# Fitting a nanobody to Cphy_2398

A phenylalanine in a loop is the landmark of this site on the target, the UPF0102 protein Cphy_2398 from Lachnoclostridium phytofermentans.

Target: MNKKVEGLTKETEAANYLSEQGYQILARNYRCRLGEIDIVARENGYLVFVEVKYRTNVEKGFPEEAITIQKQRRITNTAKYYLLVNRLPESTPCRFDVVVMLKEEIRLIKNAFDAYGS

Starting nanobody: DVQLVESGGGLVQAGGSLRLSCAASGFTLSDYNMYWGRQAPGKGREWVSGISSDASFIAYAKSVKGRFTISRDNAKNTLYLQMNNLKPEDTALYYCARESPDTDEFDYWGQGTQVTVSS

This is the structural model for those sequences.
């Protein structure tokens, strides 16, 4: 079973790619009881929460940003927890990005979704 | 026999409007988080909008916010996308999708309906 190991390798590749794009990596695989965030970074004055999506083919159908409402909620709640634990104000400029790895290509989608809100 | 069938696409001039429908069968639409996505020629697939099962949360992609409205009619088991002030960049194959109740992934989507916006 190489999918879990391959996923960790792809996440490292995504982090390296983001570093090359000027992102400062702050954390990887950030977890709490509310959820998880693949990469936390800083870029251009933003605190950026990054989801890494690995796709092997286009037959999965739904878009490469493929972030369900449930996942957006979990990422948002985890990001709020990150701000709290690091004593950052809720007014901190934040962004949610997606890195899509399809075959041999890496695509960065900045501002892939807005924070889940009520 | 879960099935999603989109309709309502067509050719429309920029600034115009269309309403897309997604008829669901084999499940009760209001029990699921539901979505619209689209794929433009030569581009990747893009999610467009989502609505939670109880309709308490609705989200839109930045590119369509303020112009598109997702809704549903539970009696007809049908999801809708009202598209106003259409732009040529909205030209795409539009499809609806259902979120899996067991995972954070999508489990079913339709074949789509084509929307073409001319200038």
């Amino acid at each position: 079973m190489n999918k879990k190991v391959e996923g960790l390798t792809k996440e490292t590749e995504a982090a390296n790619y983001l570093s090359e794009q000027g992102y400062q990596i702050l954390a990887r695989n950030y977890r709490c009881r509310l959820g998880e965030i693949d990469i936390v970074a800083r870029e251009n004055g933003y605190l950026v929460f990054v989801e890494v999506k690995y796709r092997t083919n286009v037959e999965k159908g739904f878009p490469e940003e493929a972030i369900t409402i449930q996942k957006q909620r979990r990422i948002t709640n985890t990001a709020k927890y990150y701000l709290l634990v690091n004593r950052l104000p809720e007014s901190t400029p934040c962004r949610f990005d997606v890195v899509v790895m399809l075959k041999e290509e890496i695509r960065l989608i900045k501002n892939a979704f807005d924070a889940y809100g009520s | 026999d879960v099935q999603l069938v989109e309709s309502g696409g067509g050719l429309v001039q920029a600034g115009g409007s269309l309403r897309l429908s997604c008829a669901a069968s084999g499940f009760t639409l209001s029990d699921y988080n539901m979505y619209w996505g689209r794929q433009a020629p030569g581009k990747g697939r893009e999610w467009v909008s989502g609505i939670s099962s109880d309709a308490s949360f609705i989200a839109y992609a930045k590119s369509v916010k303020g112009r598109f409205t997702i809704s549903r009619d539970n009696a007809k088991n049908t999801l809708y996308l009202q598209m106003n002030n259409l732009k040529p960049e909205d030209t795409a194959l539009y499809y609806c999708a259902r979120e899996s109740p067991d995972t954070d992934e999508f489990d079913y989507w339709g074949q789509g309906t084509q929307v073409t916006v001319s200038s």

That residue, target F62, meets the nanobody's Y35, W47, Y95, A97 and F106. Numbering is sequential along each chain, and residues belong to the nanobody unless marked as the target's. All structures and binding outcomes here are computed, and none has been measured.

## 1. F57M/E105S

Problem: In CDR2, F57 rests against target I69, Y116 and G117; in CDR3, E105 grazes target R55 and T68. Does F57M/E105S tighten or loosen predicted binding?

Solution: Neither, so the start remains the current lead. M57 keeps only target Y116, but new hydrogen bonds from E99 and S100 to target Q70 may compensate.

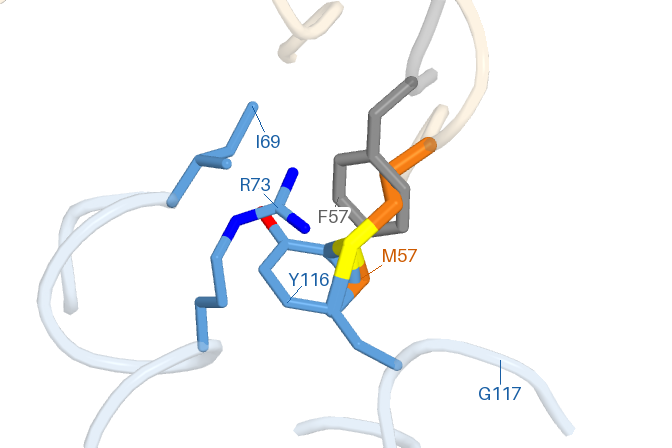
F57M, with the old side chain gray, the new one orange, and target I69, R73, Y116 and G117 blue. Here and below, any dashes link polar atoms that lie close in one sampled model; the text counts only contacts that most of the models share.

## 2. T103Q/D104T

Problem: In CDR3, T103 brushes target Q70, while D104 touches target K71 and forms a salt bridge with target R74. Would T103Q/D104T help or hurt?

Solution: It probably hurts, and no reliable pose emerges. Losing an acid beside two basic residues may be the cost.

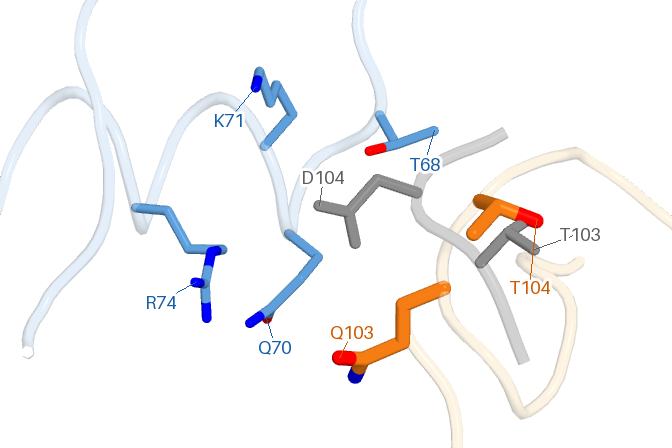
T103Q/D104T near target Q70, K71 and R74.

## 3. D104L/E105S

Problem: D104L/E105S removes the acids beside target R74 and R55. Is it tolerated?

Solution: No, predicted affinity falls, and the placement is uncertain. Both mutants lacking D104 give up its charge, suggesting that the salt bridge matters, though neither isolates it.

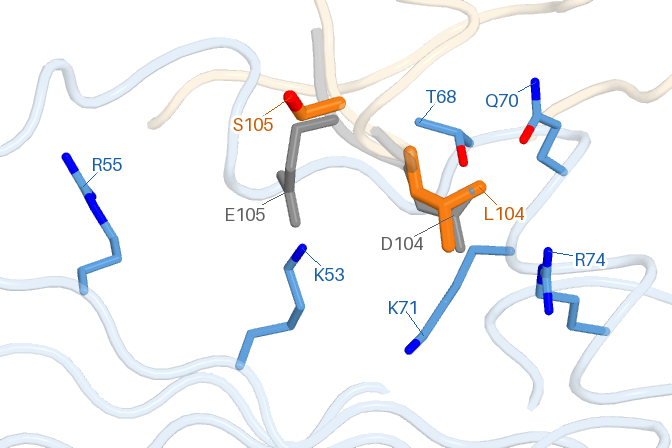
D104L/E105S near target R55, T68, K71 and R74.

## 4. G50F/I51F/F57E

Problem: In CDR2, G50 and I51 skim target I69, which F57 lies against. Is G50F/I51F/F57E expected to bind more tightly or more loosely?

Solution: About as well, and it is not kept. Without a dependable pose, contacts cannot explain why such drastic swaps break even.

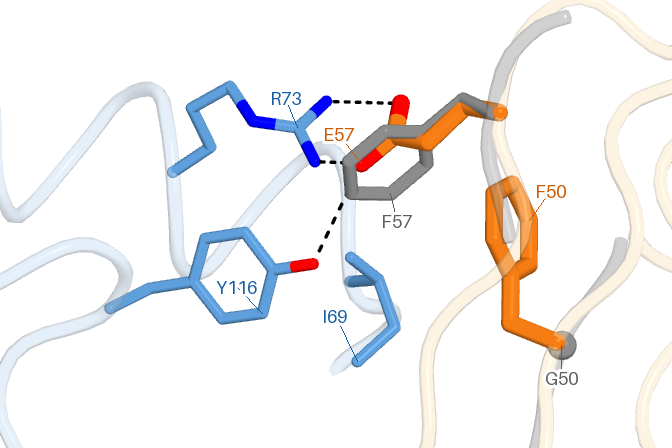
G50F and F57E near target I69, R73 and Y116, with the old binder overlaid on the new pose.

## 5. F57Y/T103S

Problem: F57Y/T103S adds a hydroxyl to the ring beside target I69 and Y116, and trims the threonine near target Q70. Does that help or hurt?

Solution: It hurts predicted binding. The modelled arrangement is too uncertain to show why.

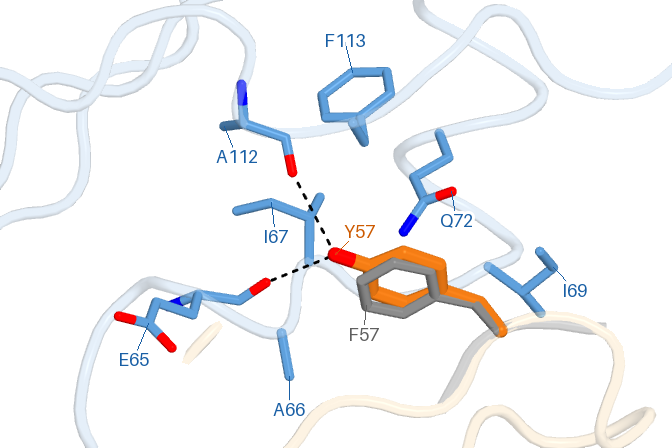
F57Y near target I67, I69 and Q72, with the old binder overlaid on the new pose.

## 6. F57W/F106H

Problem: F57 covers target I69 and Y116, and CDR3's F106 meets target F62, A66 and T68. Is F57W/F106H tolerated?

Solution: No, computed affinity drops, with no convincing pose. Tryptophan may be too bulky at 57, or histidine a poor partner for target F62.

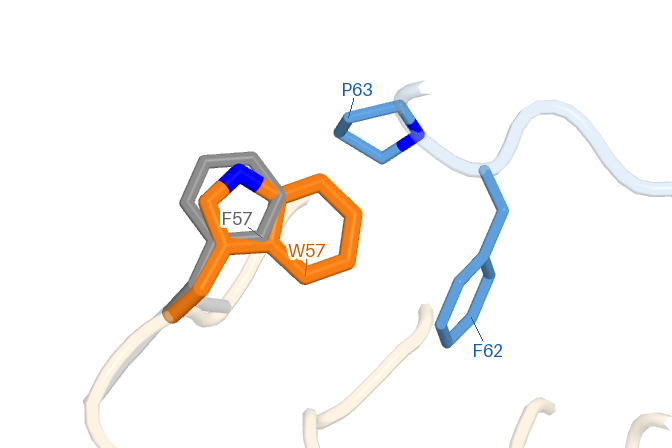
F57W near target F62 and P63, with the old binder overlaid on the new pose.

## 7. E99I

Problem: CDR3's E99 lies along target T68 and Q70. Does E99I tighten or loosen the predicted hold?

Solution: It loosens it. The pose is unresolved, but a branched hydrocarbon plausibly suits these polar neighbours less than glutamate does.

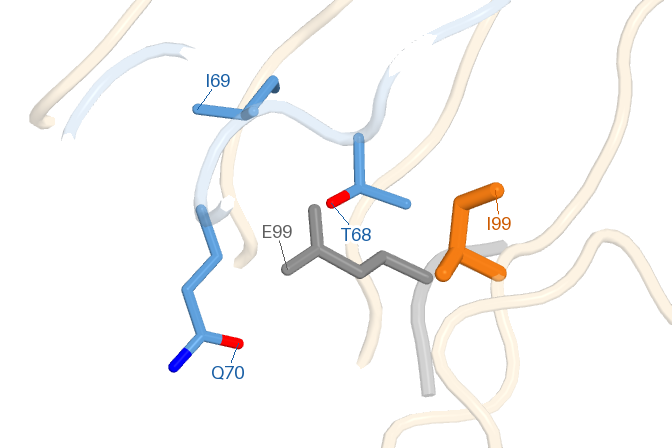
E99I beside target T68, I69 and Q70.

## 8. N33Y/E99V/F106K

Problem: CDR1's N33 touches target I69, E99 meets target T68 and Q70, and F106 adjoins target F62. Would N33Y/E99V/F106K help or hurt?

Solution: Neither, by prediction, and the current lead stays. No trustworthy pose explains this, so it is weak evidence that these positions are free to vary.

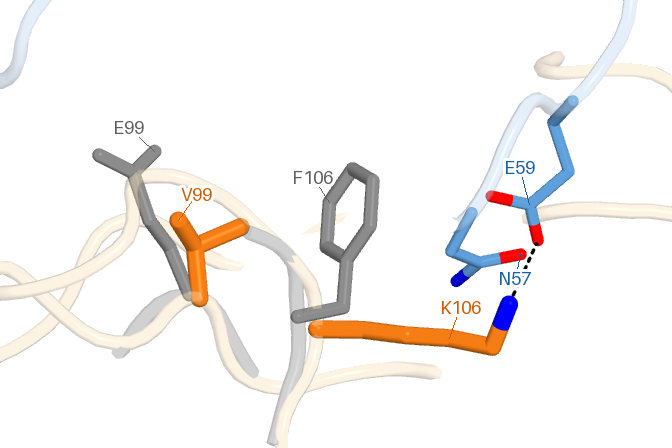
E99V and F106K near target N57 and E59, with the old binder overlaid on the new pose.

## 9. E99L

Problem: E99L puts leucine in place of the glutamate beside target T68 and Q70. Is it tolerated?

Solution: No, predicted affinity is lost and the pose is unsettled. Like isoleucine, leucine has no hydrogen-bonding side chain, which hints that polarity matters more here than branching.

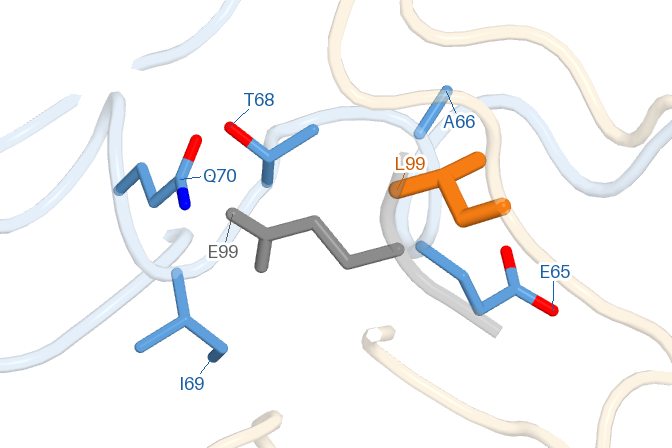
E99L beside target T68, I69 and Q70.

## 10. F57Y/T103S/E105S

Problem: F57 contacts target I69, Y116 and G117, T103 grazes target Q70, and E105 grazes target R55 and T68. Is F57Y/T103S/E105S predicted to bind more tightly or more loosely?

Solution: More tightly, and it becomes the current lead. Y57 keeps the ring's contacts and hydrogen-bonds to target Q72, while D104 gains a salt bridge to target K71. S103 has no steady partner, and S105 only brushes target T68. E105S alone separates this from mutant 5, so it helps in this combination, although mutants 1 and 3 carry it without gain.

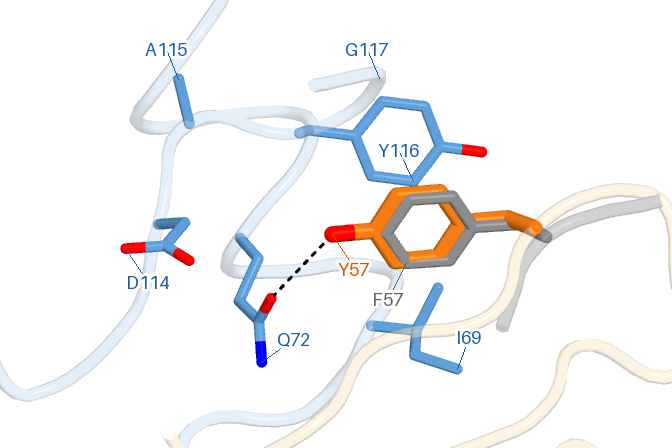
F57Y among target I69, Q72, Y116 and G117.

## 11. S105G

Problem: S105 only just reaches target T68. Would removing its side chain with S105G help or hurt?

Solution: Neither, in the model, so serine stays. Glycine still grazes target T68, and although some packing elsewhere slips, the serine hydroxyl appears dispensable.

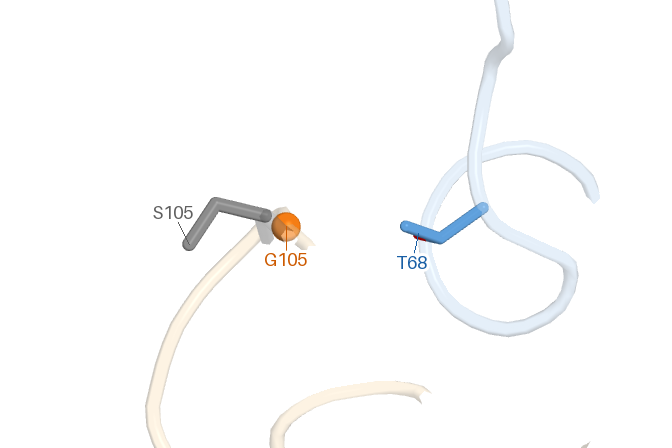
S105G beside target T68.

## 12. A55G/I58K

Problem: CDR2's A55 and I58 make no lasting target contact. Is A55G/I58K tolerated?

Solution: Yes, predicted affinity even improves, and both swaps carry forward. Neither new residue engages the target, so contacts do not explain it; the loop around Y57 might settle differently.

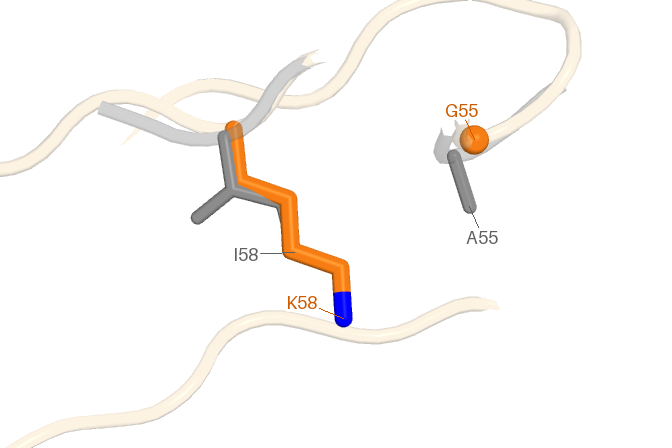
A55G/I58K, with no target residue near enough to draw.

## 13. F106W

Problem: F106 sits against target F62, A66 and T68. Does F106W tighten or loosen modelled binding?

Solution: It tightens it and joins the current lead. W106 keeps those partners and adds target I67, though R45 loses touch with target P63. The larger ring probably covers this loop more fully.

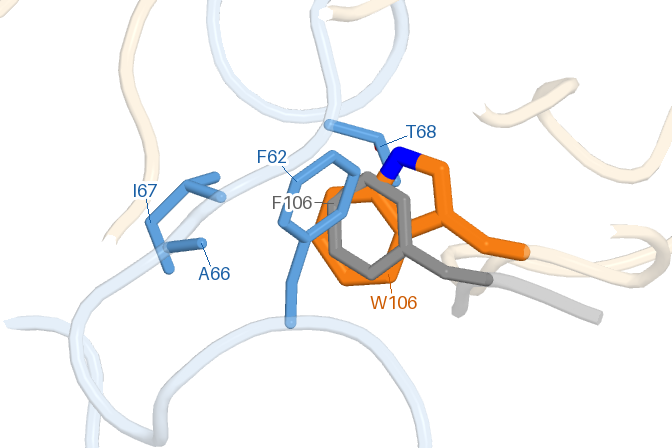
F106W against target F62, A66, I67 and T68.

## 14. E99R

Problem: E99 now hydrogen-bonds to target Q70 and the backbone of target I69. Would E99R help or hurt?

Solution: It hurts predicted binding badly, leaving no credible pose. Arginine is longer and oppositely charged, and likely cannot replace glutamate as a hydrogen-bond acceptor.

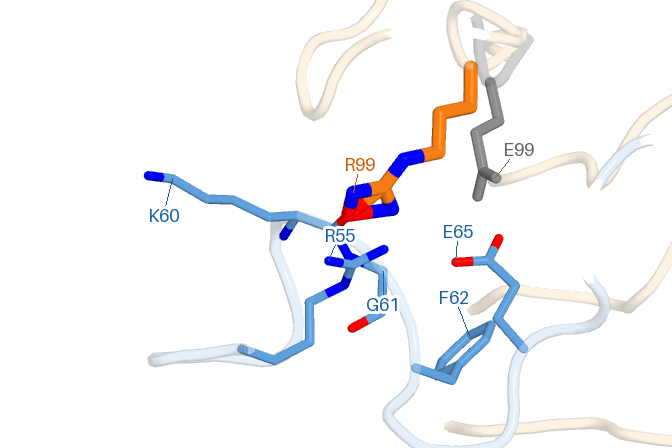
E99R near target R55, F62 and E65, with the old binder overlaid on the new pose.

## 15. D102Y/W106F

Problem: CDR3's D102 has no regular partner, while W106 spans target F62, A66, I67 and T68. Is D102Y/W106F tolerated?

Solution: No, expected affinity declines. Y102 finds no steady contact, F106 misses target I67, and packing around target F62 rearranges. This fits a preference for tryptophan, though D102Y may contribute.

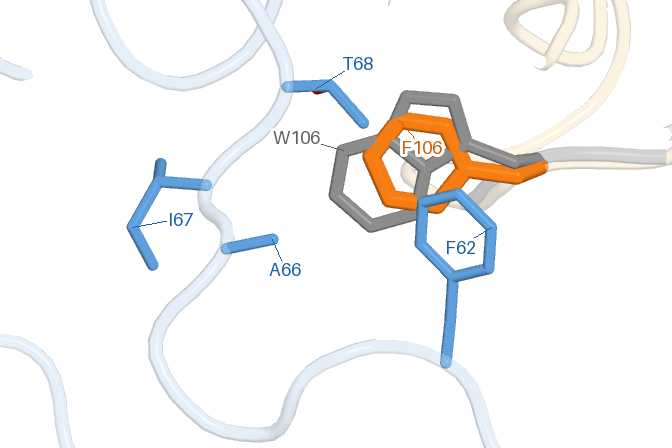
W106F against target F62, A66, I67 and T68.

## 16. N33Y/A97V/W106L

Problem: N33 meets target I69, while CDR3's A97 and W106 adjoin target F62. Is N33Y/A97V/W106L predicted to bind more tightly or more loosely?

Solution: Far more loosely, with no clear pose. Crowding at 33 or 97 and loss of the broad ring at 106 are possible causes that cannot be separated here.

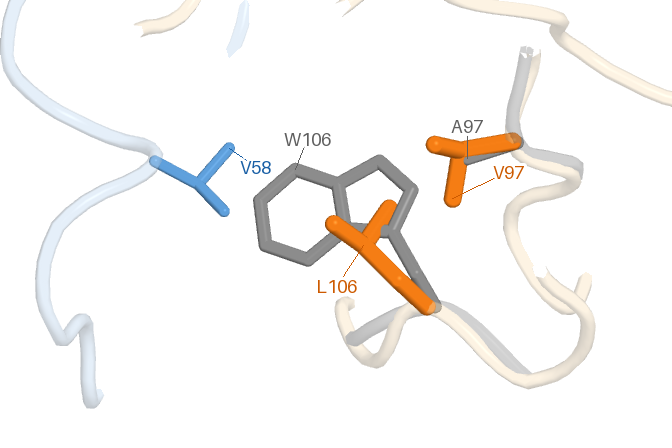
A97V and W106L near target V58, with the old binder overlaid on the new pose.

## 17. N33L

Problem: N33L replaces the amide against target I69 with a hydrocarbon of similar size. Does it help or hurt?

Solution: It sharply hurts predicted binding. No reliable pose shows why, but asparagine's shape or polarity may support the nanobody's own loops. A hydrophobic neighbour does not guarantee that a hydrophobic swap will suit.

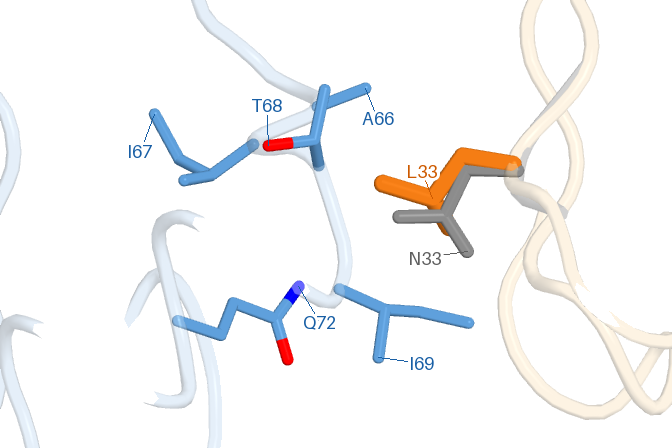
N33L near target T68, I69 and Q72, with the old binder overlaid on the new pose.

## What does this target want?

The best design is mutant 13, carrying A55G/F57Y/I58K/T103S/E105S/F106W. It is predicted to bind far better than the start, with moderate confidence in its interface.

Final nanobody: DVQLVESGGGLVQAGGSLRLSCAASGFTLSDYNMYWGRQAPGKGREWVSGISSDGSYKAYAKSVKGRFTISRDNAKNTLYLQMNNLKPEDTALYYCARESPDSDSWDYWGQGTQVTVSS

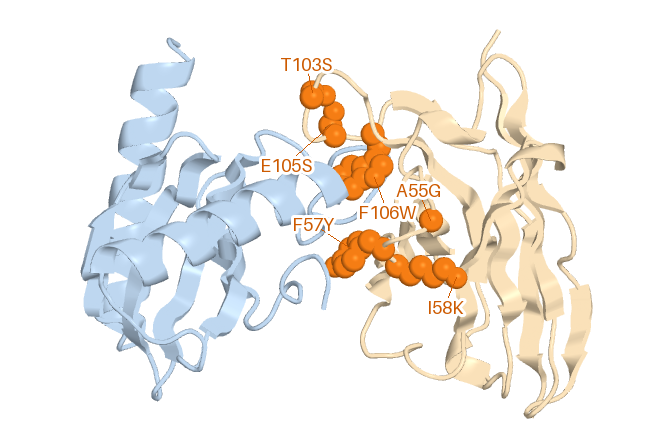
The final complex, with the target pale blue, the binder pale orange and changed side chains as orange spheres.

The predictions favor an aromatic surround for target F62, built from Y35, W47, Y95 and tryptophan at 106, with small A97 alongside. Around target I69 and Q70, they favor asparagine at 33 and a hydrogen-bond-accepting glutamate at 99. Tyrosine at 57 reaches target Q72 and Y116, but its gain appears only together with serines at 103 and 105. G55 and K58 help as a pair without direct contact.

Complementary charges complete the modelled interface: D104 faces target K71 and R74, and K65 faces target D114. The predictions argue against leucine at 33 and isoleucine, leucine or arginine at 99, and, less directly, against removing the acid at 104 or shrinking the ring at 106.